# Reading mutations in a minibinder against a Pedobacter DUF2147 protein

The target is a DUF2147 domain-containing protein from Pedobacter, and the sequence here may represent just one domain of it. Its binding site spans strands and loops, mixing nonpolar side chains with charged and polar ones.

Target sequence: MKYLFFLMLVTTISPSVFSQNKDAILGKWINSSGEAHIEITKRSDKYFGKIVWLKEPKDAKGNVKTDVNNPNAALRSKQILGLEILKDFEFSGDKWTDGKIYDPKSGKTYSCNMSLKSNGDLNMRGYVGISLIGRSETWKKVK

Starting binder, 63 residues: QYYFFHFIFGKPKPPMSVKEQIEQWEKDSGEKISLDKFIKQVKEFDPAAEFFEKDGKLYVRLQ

The binder initially meets the site through its N-terminal loop, helices 1 and 2, and nearby loop residues. All structures and binding effects here are computed, and none has been tested by experiment. Each design is compared with the incumbent, the best design so far, and mutations always refer to the binder.

## Design 1

Q: What do Q24E and F45Y do to the starting binder?

A: Predicted affinity increases, and this design becomes the incumbent. In helix 1, E24 turns a hydrogen bond with target R125 into a salt bridge, adds contact with R135 and keeps the bond to the S136 backbone. In helix 2, Y45 stays against target G129 and I133 but leaves V128. An acid plausibly suits the arginines, though neither mutation is isolated.

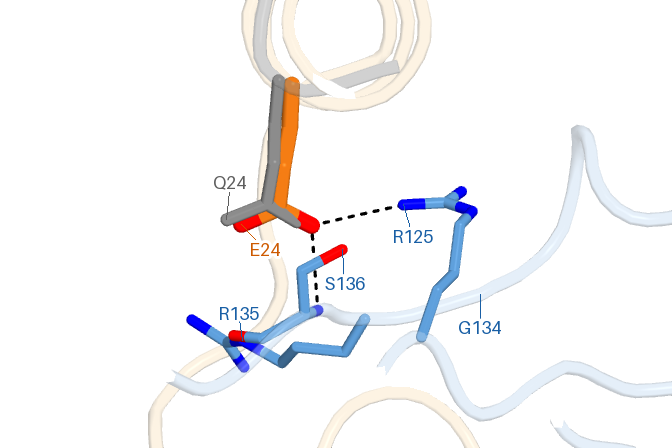
Q24E near target R125, R135 and S136, with the old side chain gray, the new one orange and target residues blue. The close-ups each come from a single predicted structure, whose polar contacts are dashed; some don't hold up in repeat predictions, and the text doesn't count them.

## Design 2

Q: How does the binder fare with I8P and Q21Y?

A: Predicted affinity decreases sharply. Loop residue 8 loses its backbone hydrogen bonds to target N31 and D103, while binder G10 and P14 lose theirs to target K105 and R135. Y21, in helix 1, settles against target R135. Proline lacks an amide hydrogen and restricts the backbone, so it may disrupt the loop, but this pair alone cannot establish that.

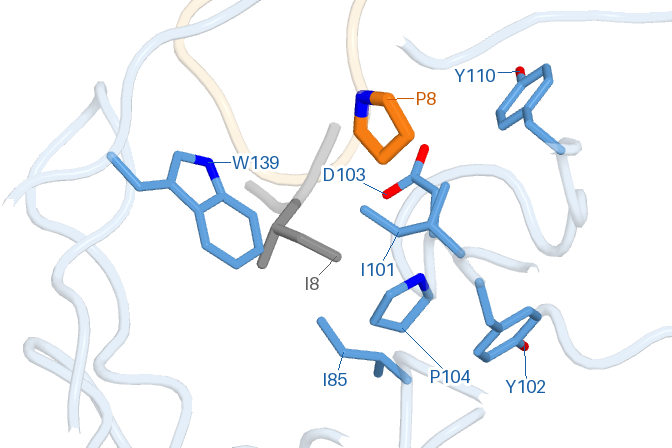
I8P near target I85, I101, D103 and W139.

## Design 3

Q: What follows from H6K with E24N?

A: Predicted affinity decreases. Loop residue H6 hydrogen-bonds to target D103, whereas K6 only grazes it despite the complementary charge. N24 replaces the salt bridge to target R125 with a hydrogen bond, and binder W25 loses target S131. Any of these changes could contribute.

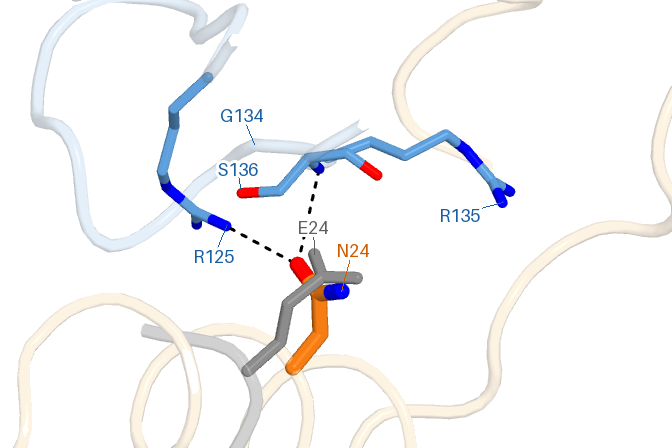
E24N beside target R125, R135 and S136.

## Design 4

Q: What happens with E24D alone?

A: Predicted affinity holds about level, so E24 stays. The shorter acid keeps both the salt bridge to target R125 and the hydrogen bond to the S136 backbone. Binder W25 again loses target S131, suggesting that this loss alone does not explain design 3.

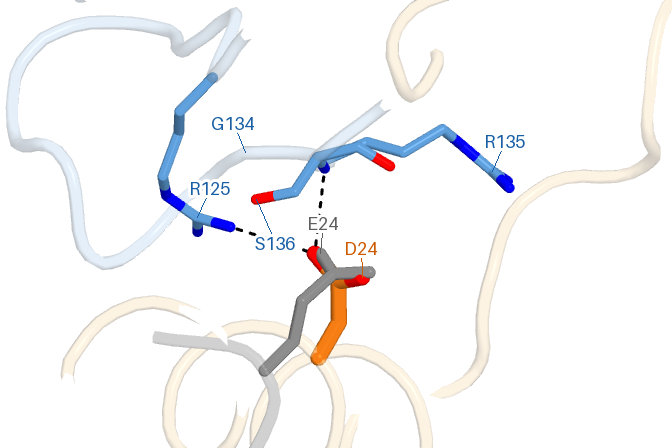
E24D with target R125, R135 and S136.

## Design 5

Q: What is the effect of F5V and F9L in the N-terminal loop?

A: Little changes in predicted affinity, and neither is kept. V5 gives up the ring's packing against target Y110, G126, G134 and R135. L9 leaves the patch around target A36, I51, L54 and I80, gaining a backbone hydrogen bond to K105. The contacts do not explain why losing so much packing costs so little.

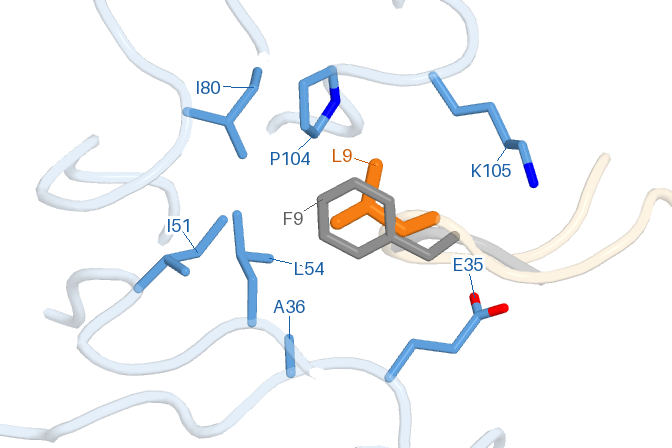
F9L near target A36, I51, L54, I80 and K105.

## Design 6

Q: How does I8L compare with the incumbent?

A: Predicted affinity is about the same, and I8 remains. Leucine keeps the backbone hydrogen bond to target N31, loses the one to D103, and nestles against I85, I101 and W139. These nonpolar neighbors appear to accept either aliphatic shape.

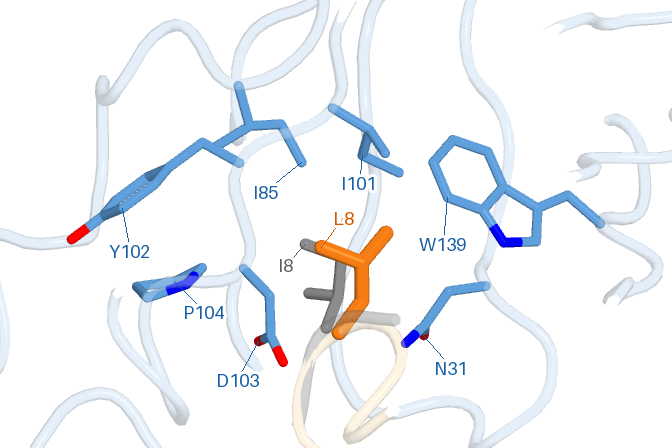
I8L among target N31, I85, I101, D103 and W139.

## Design 7

Q: What comes of F5L with E24Q?

A: Predicted affinity hardly moves, leaving the incumbent in place. L5 merely brushes target R135. Q24 loses the salt bridge to target R125 but still bonds to the S136 backbone. The salt bridge therefore looks dispensable, which cautions against crediting it for design 1.

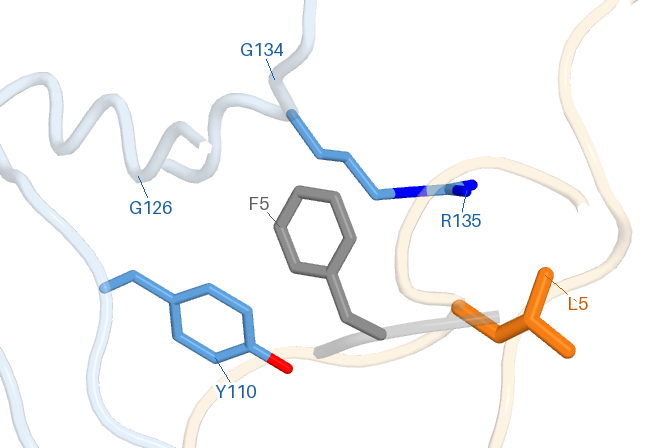
F5L near target Y110, G126, G134 and R135.

## Design 8

Q: What do F7Y and E24A do together?

A: They decrease predicted affinity. Loop residue F7 lies against target I101, M124 and G126, with a backbone hydrogen bond to E137. Y7 loses these interactions and shifts toward target R135 and S136. A24 can bond to neither target R125 nor S136 through its side chain. An added hydroxyl in nonpolar surroundings or the lost polar bonds could be responsible.

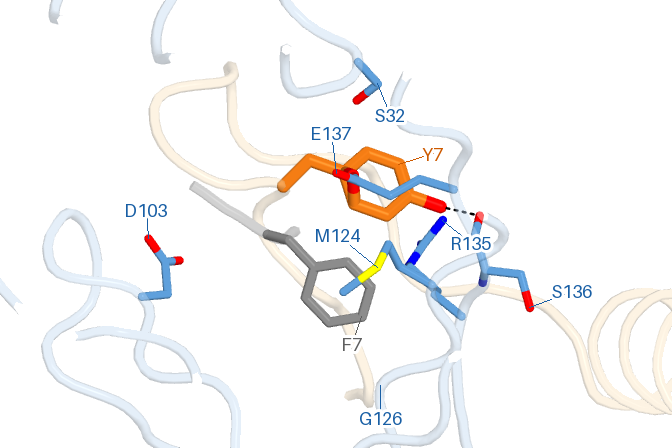
F7Y near target M124, G126, R135, S136 and E137.

## Design 9

Q: Where do F5M and D28H lead?

A: To a decrease in predicted affinity. M5 makes only faint contact with target R135. In helix 1, H28 rests against target R125 but loses aspartate's salt bridge to it, along with hydrogen bonds to K95, N123 and S136. Since earlier replacements of F5 are tolerated, this polar network is the likelier cause.

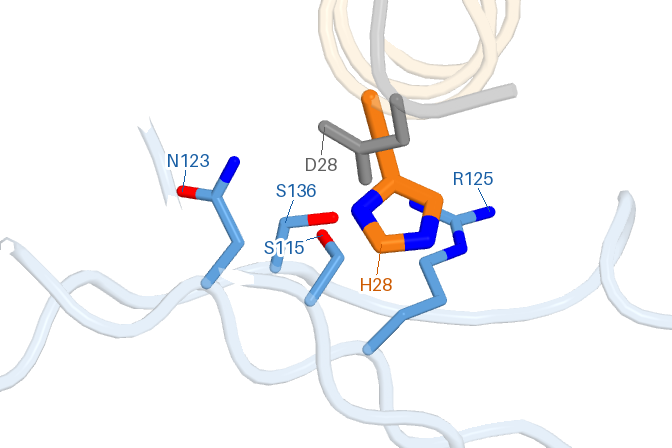
D28H beside target N123, R125 and S136.

## Design 10

Q: How do W25Y and D28E in helix 1 perform?

A: Predicted affinity decreases. Y25 retains target L132 but loses tryptophan's contacts with R125 and S131. E28 preserves the salt bridge to target R125 and the bonds to N123 and S136, though not the one to K95. The smaller ring may cover the surface less well, but the longer acid could also matter.

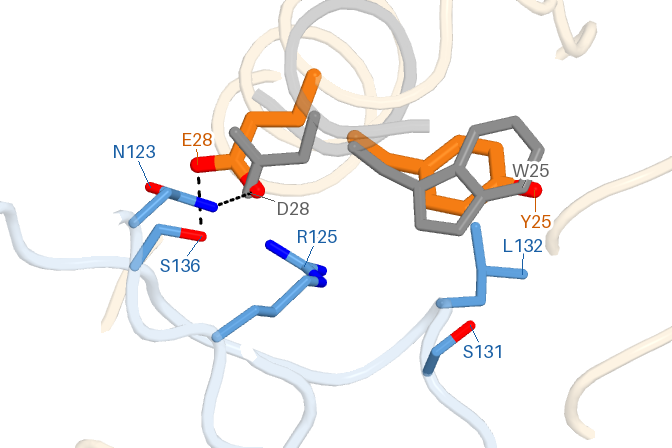
W25Y and D28E near target N123, R125, S131, L132 and S136.

## Design 11

Q: What does F5V do by itself?

A: It leaves predicted affinity essentially unchanged and is not adopted. V5 only skims target Y110 and R135, while neighboring binder F4 comes into contact with R135. That adjacent ring may partly compensate.

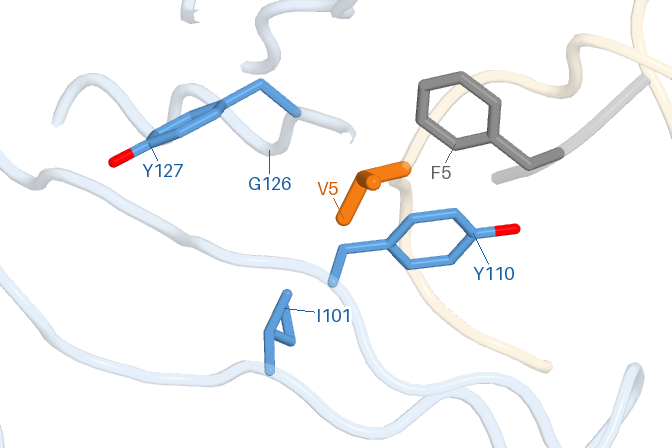
F5V, with the old binder overlaid on the new pose, near target Y110, G126 and Y127.

## Design 12

Q: What does F5W do at the same position?

A: Predicted affinity stays roughly where it is, and the incumbent stands. The larger ring fails to take over phenylalanine's packing and just grazes target R135. With small and large replacements both tolerated, position 5 seems to contribute little.

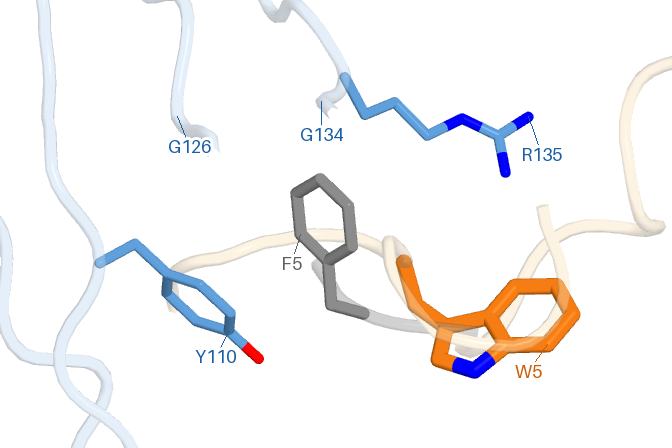
F5W near target Y110, G126, G134 and R135.

## Design 13

Q: What is the result of H6Y?

A: There is no appreciable shift in predicted affinity, so H6 stays. Y6 loses the hydrogen bond to target D103 and finds no stable partner. That bond appears optional, making its loss an unlikely sole explanation for design 3.

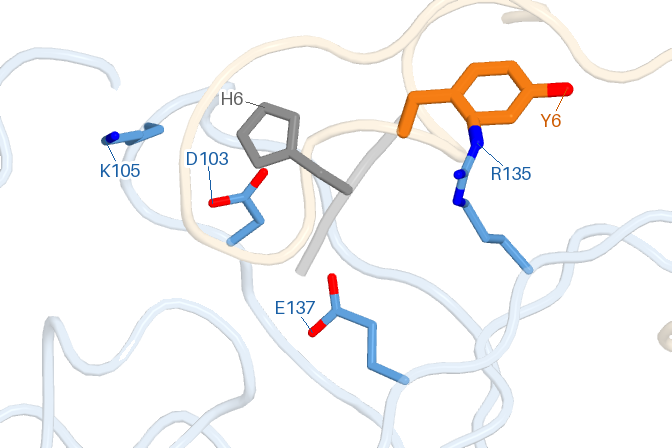
H6Y near target D103, K105, R135 and E137.

## Design 14

Q: What does Q21Y do on its own?

A: Predicted affinity increases, giving a new incumbent. Where glutamine only brushes target L132, tyrosine lies against I133 and G134, and binder F38 also gains I133. Covering this nonpolar loop plausibly outweighs the loss of binder E24's salt bridge and P14's backbone hydrogen bond. The result also points to I8P as the problem in design 2.

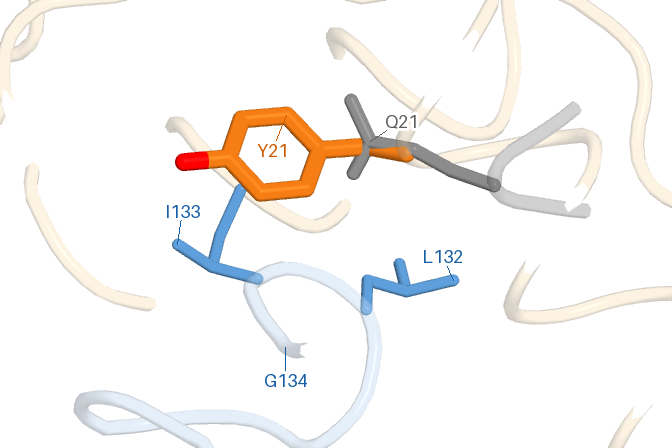
Q21Y beside target L132, I133 and G134.

## Design 15

Q: How do F5V and Q41E fare alongside Y21?

A: Predicted affinity increases, and both are carried forward. V5 has no lasting target contact, but binder F4 gains target G126, Y127 and G134, taking over part of F5's site. In helix 2, E41 touches target L132 just as glutamine does. F5V alone is neutral in the earlier background, so the gain could come from Q41E, the rearranged loop or both.

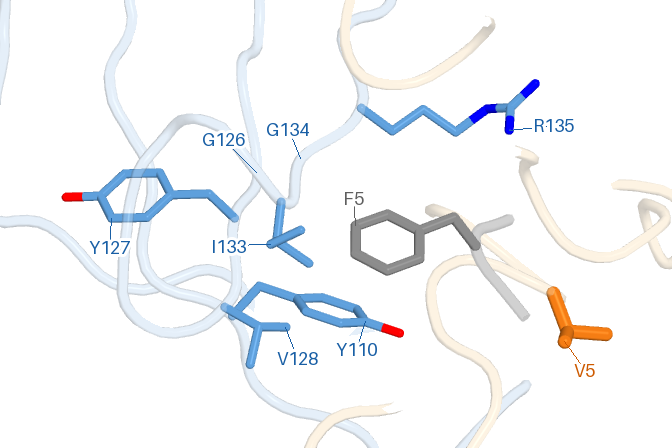
F5V near target Y110, G126, Y127, G134 and R135.

## Design 16

Q: What follows from F7E and F9Y?

A: Predicted affinity decreases steeply. E7 abandons target Y110, G126 and E137 for S32 and S33, perhaps because an acid suits neither the nonpolar surface nor the negative E137. Y9 gains backbone hydrogen bonds but loses target A36 and I51. Binder Y21 also leaves target I133. The two mutations' effects cannot be separated.

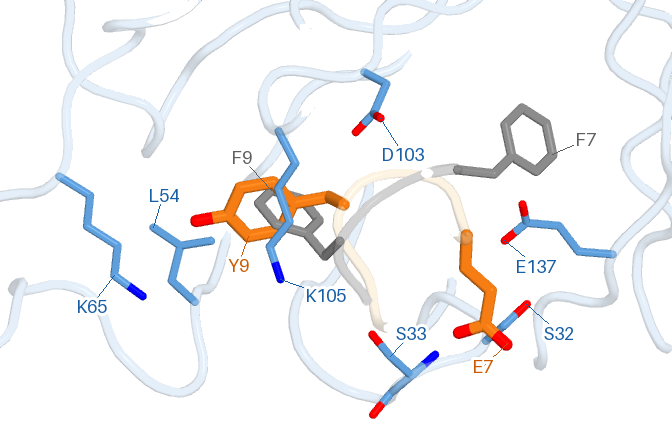
F7E and F9Y near target S32, S33, L54, D103 and E137.

## Design 17

Q: What happens with loop mutations Y3R and K13A?

A: A large decrease in predicted affinity follows. R3 loses tyrosine's contact with target V128, and binder F4 loses target Y127, V128 and its backbone hydrogen bond to Y110. A13 removes a positive charge near target R135, but also most of the contact there. Lost packing may outweigh any relief from repulsion, though neither mutation is tested alone.

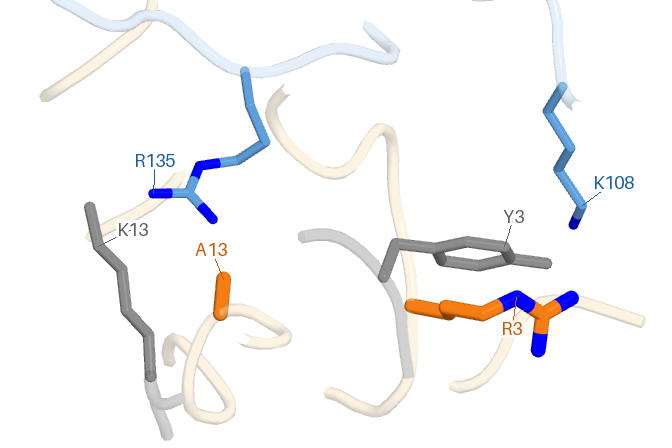
Y3R and K13A, with the old binder overlaid on the new pose, near target K108 and R135.

## Design 18

Q: What do F7Y and L62I produce?

A: Predicted affinity decreases. Y7 leaves target Y110 and G126, and the loop loosens at binder Y3, F4 and H6. Near the C-terminus, I62 fits more closely than leucine against target V128 and I133. F7Y is the stronger suspect because it also appears in design 8, although both times it has a partner mutation.

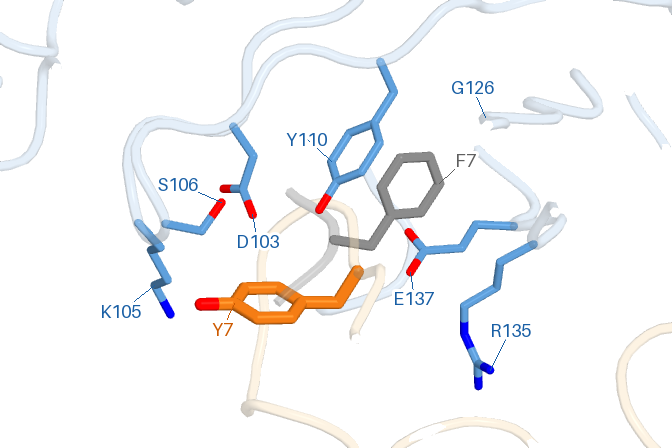
F7Y near target D103, K105, Y110, G126 and E137.

## The overall best design

Design 15 is the best, carrying F5V, Q21Y, Q24E, Q41E and F45Y. Its predicted affinity is far higher than the starting binder's, and its interface is modeled with confidence.

Its sequence: QYYFVHFIFGKPKPPMSVKEYIEEWEKDSGEKISLDKFIKEVKEYDPAAEFFEKDGKLYVRLQ

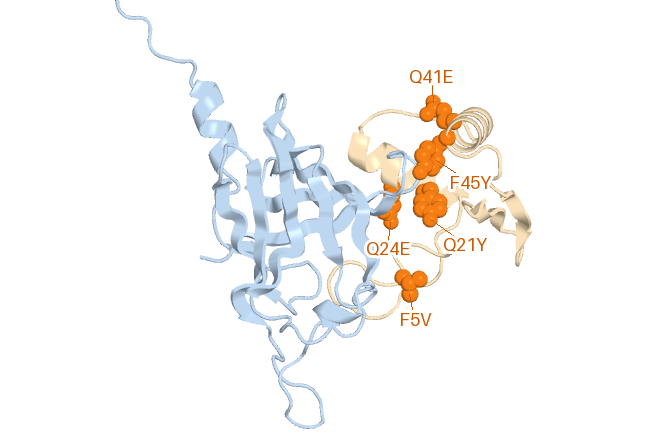
The final complex, with the target pale blue, the binder pale orange and side chains that differ from the start as orange spheres.

## What this target wants

The predictions favor an N-terminal loop combining nonpolar side chains with backbone hydrogen bonds. Binder Y3 and F4 cover the region around target V128, while F7 meets target Y110 and G126. Position 8 accepts isoleucine or leucine near target I101 and W139. F9 covers the patch around target I51 and L54, though leucine is tolerated alongside V5. Position 5 is permissive, and position 6 accepts tyrosine.

In helix 1, the predictions favor tyrosine at 21 against target I133 and G134, the only gain traced to a single mutation. They also support keeping W25 against target R125 and L132, and D28 bonded to target N123 and S136. Position 24 accepts glutamate, aspartate or glutamine, each bonding to the target S136 backbone. In helix 2, F38, E41, V42 and Y45 cover the target loop from G129 to I133.

The predictions argue most clearly against proline at 8, followed by tyrosine or glutamate at 7 and histidine at 28. H6K with E24N, W25Y with D28E, and Y3R with K13A are also disfavored, but that evidence applies to the pairs.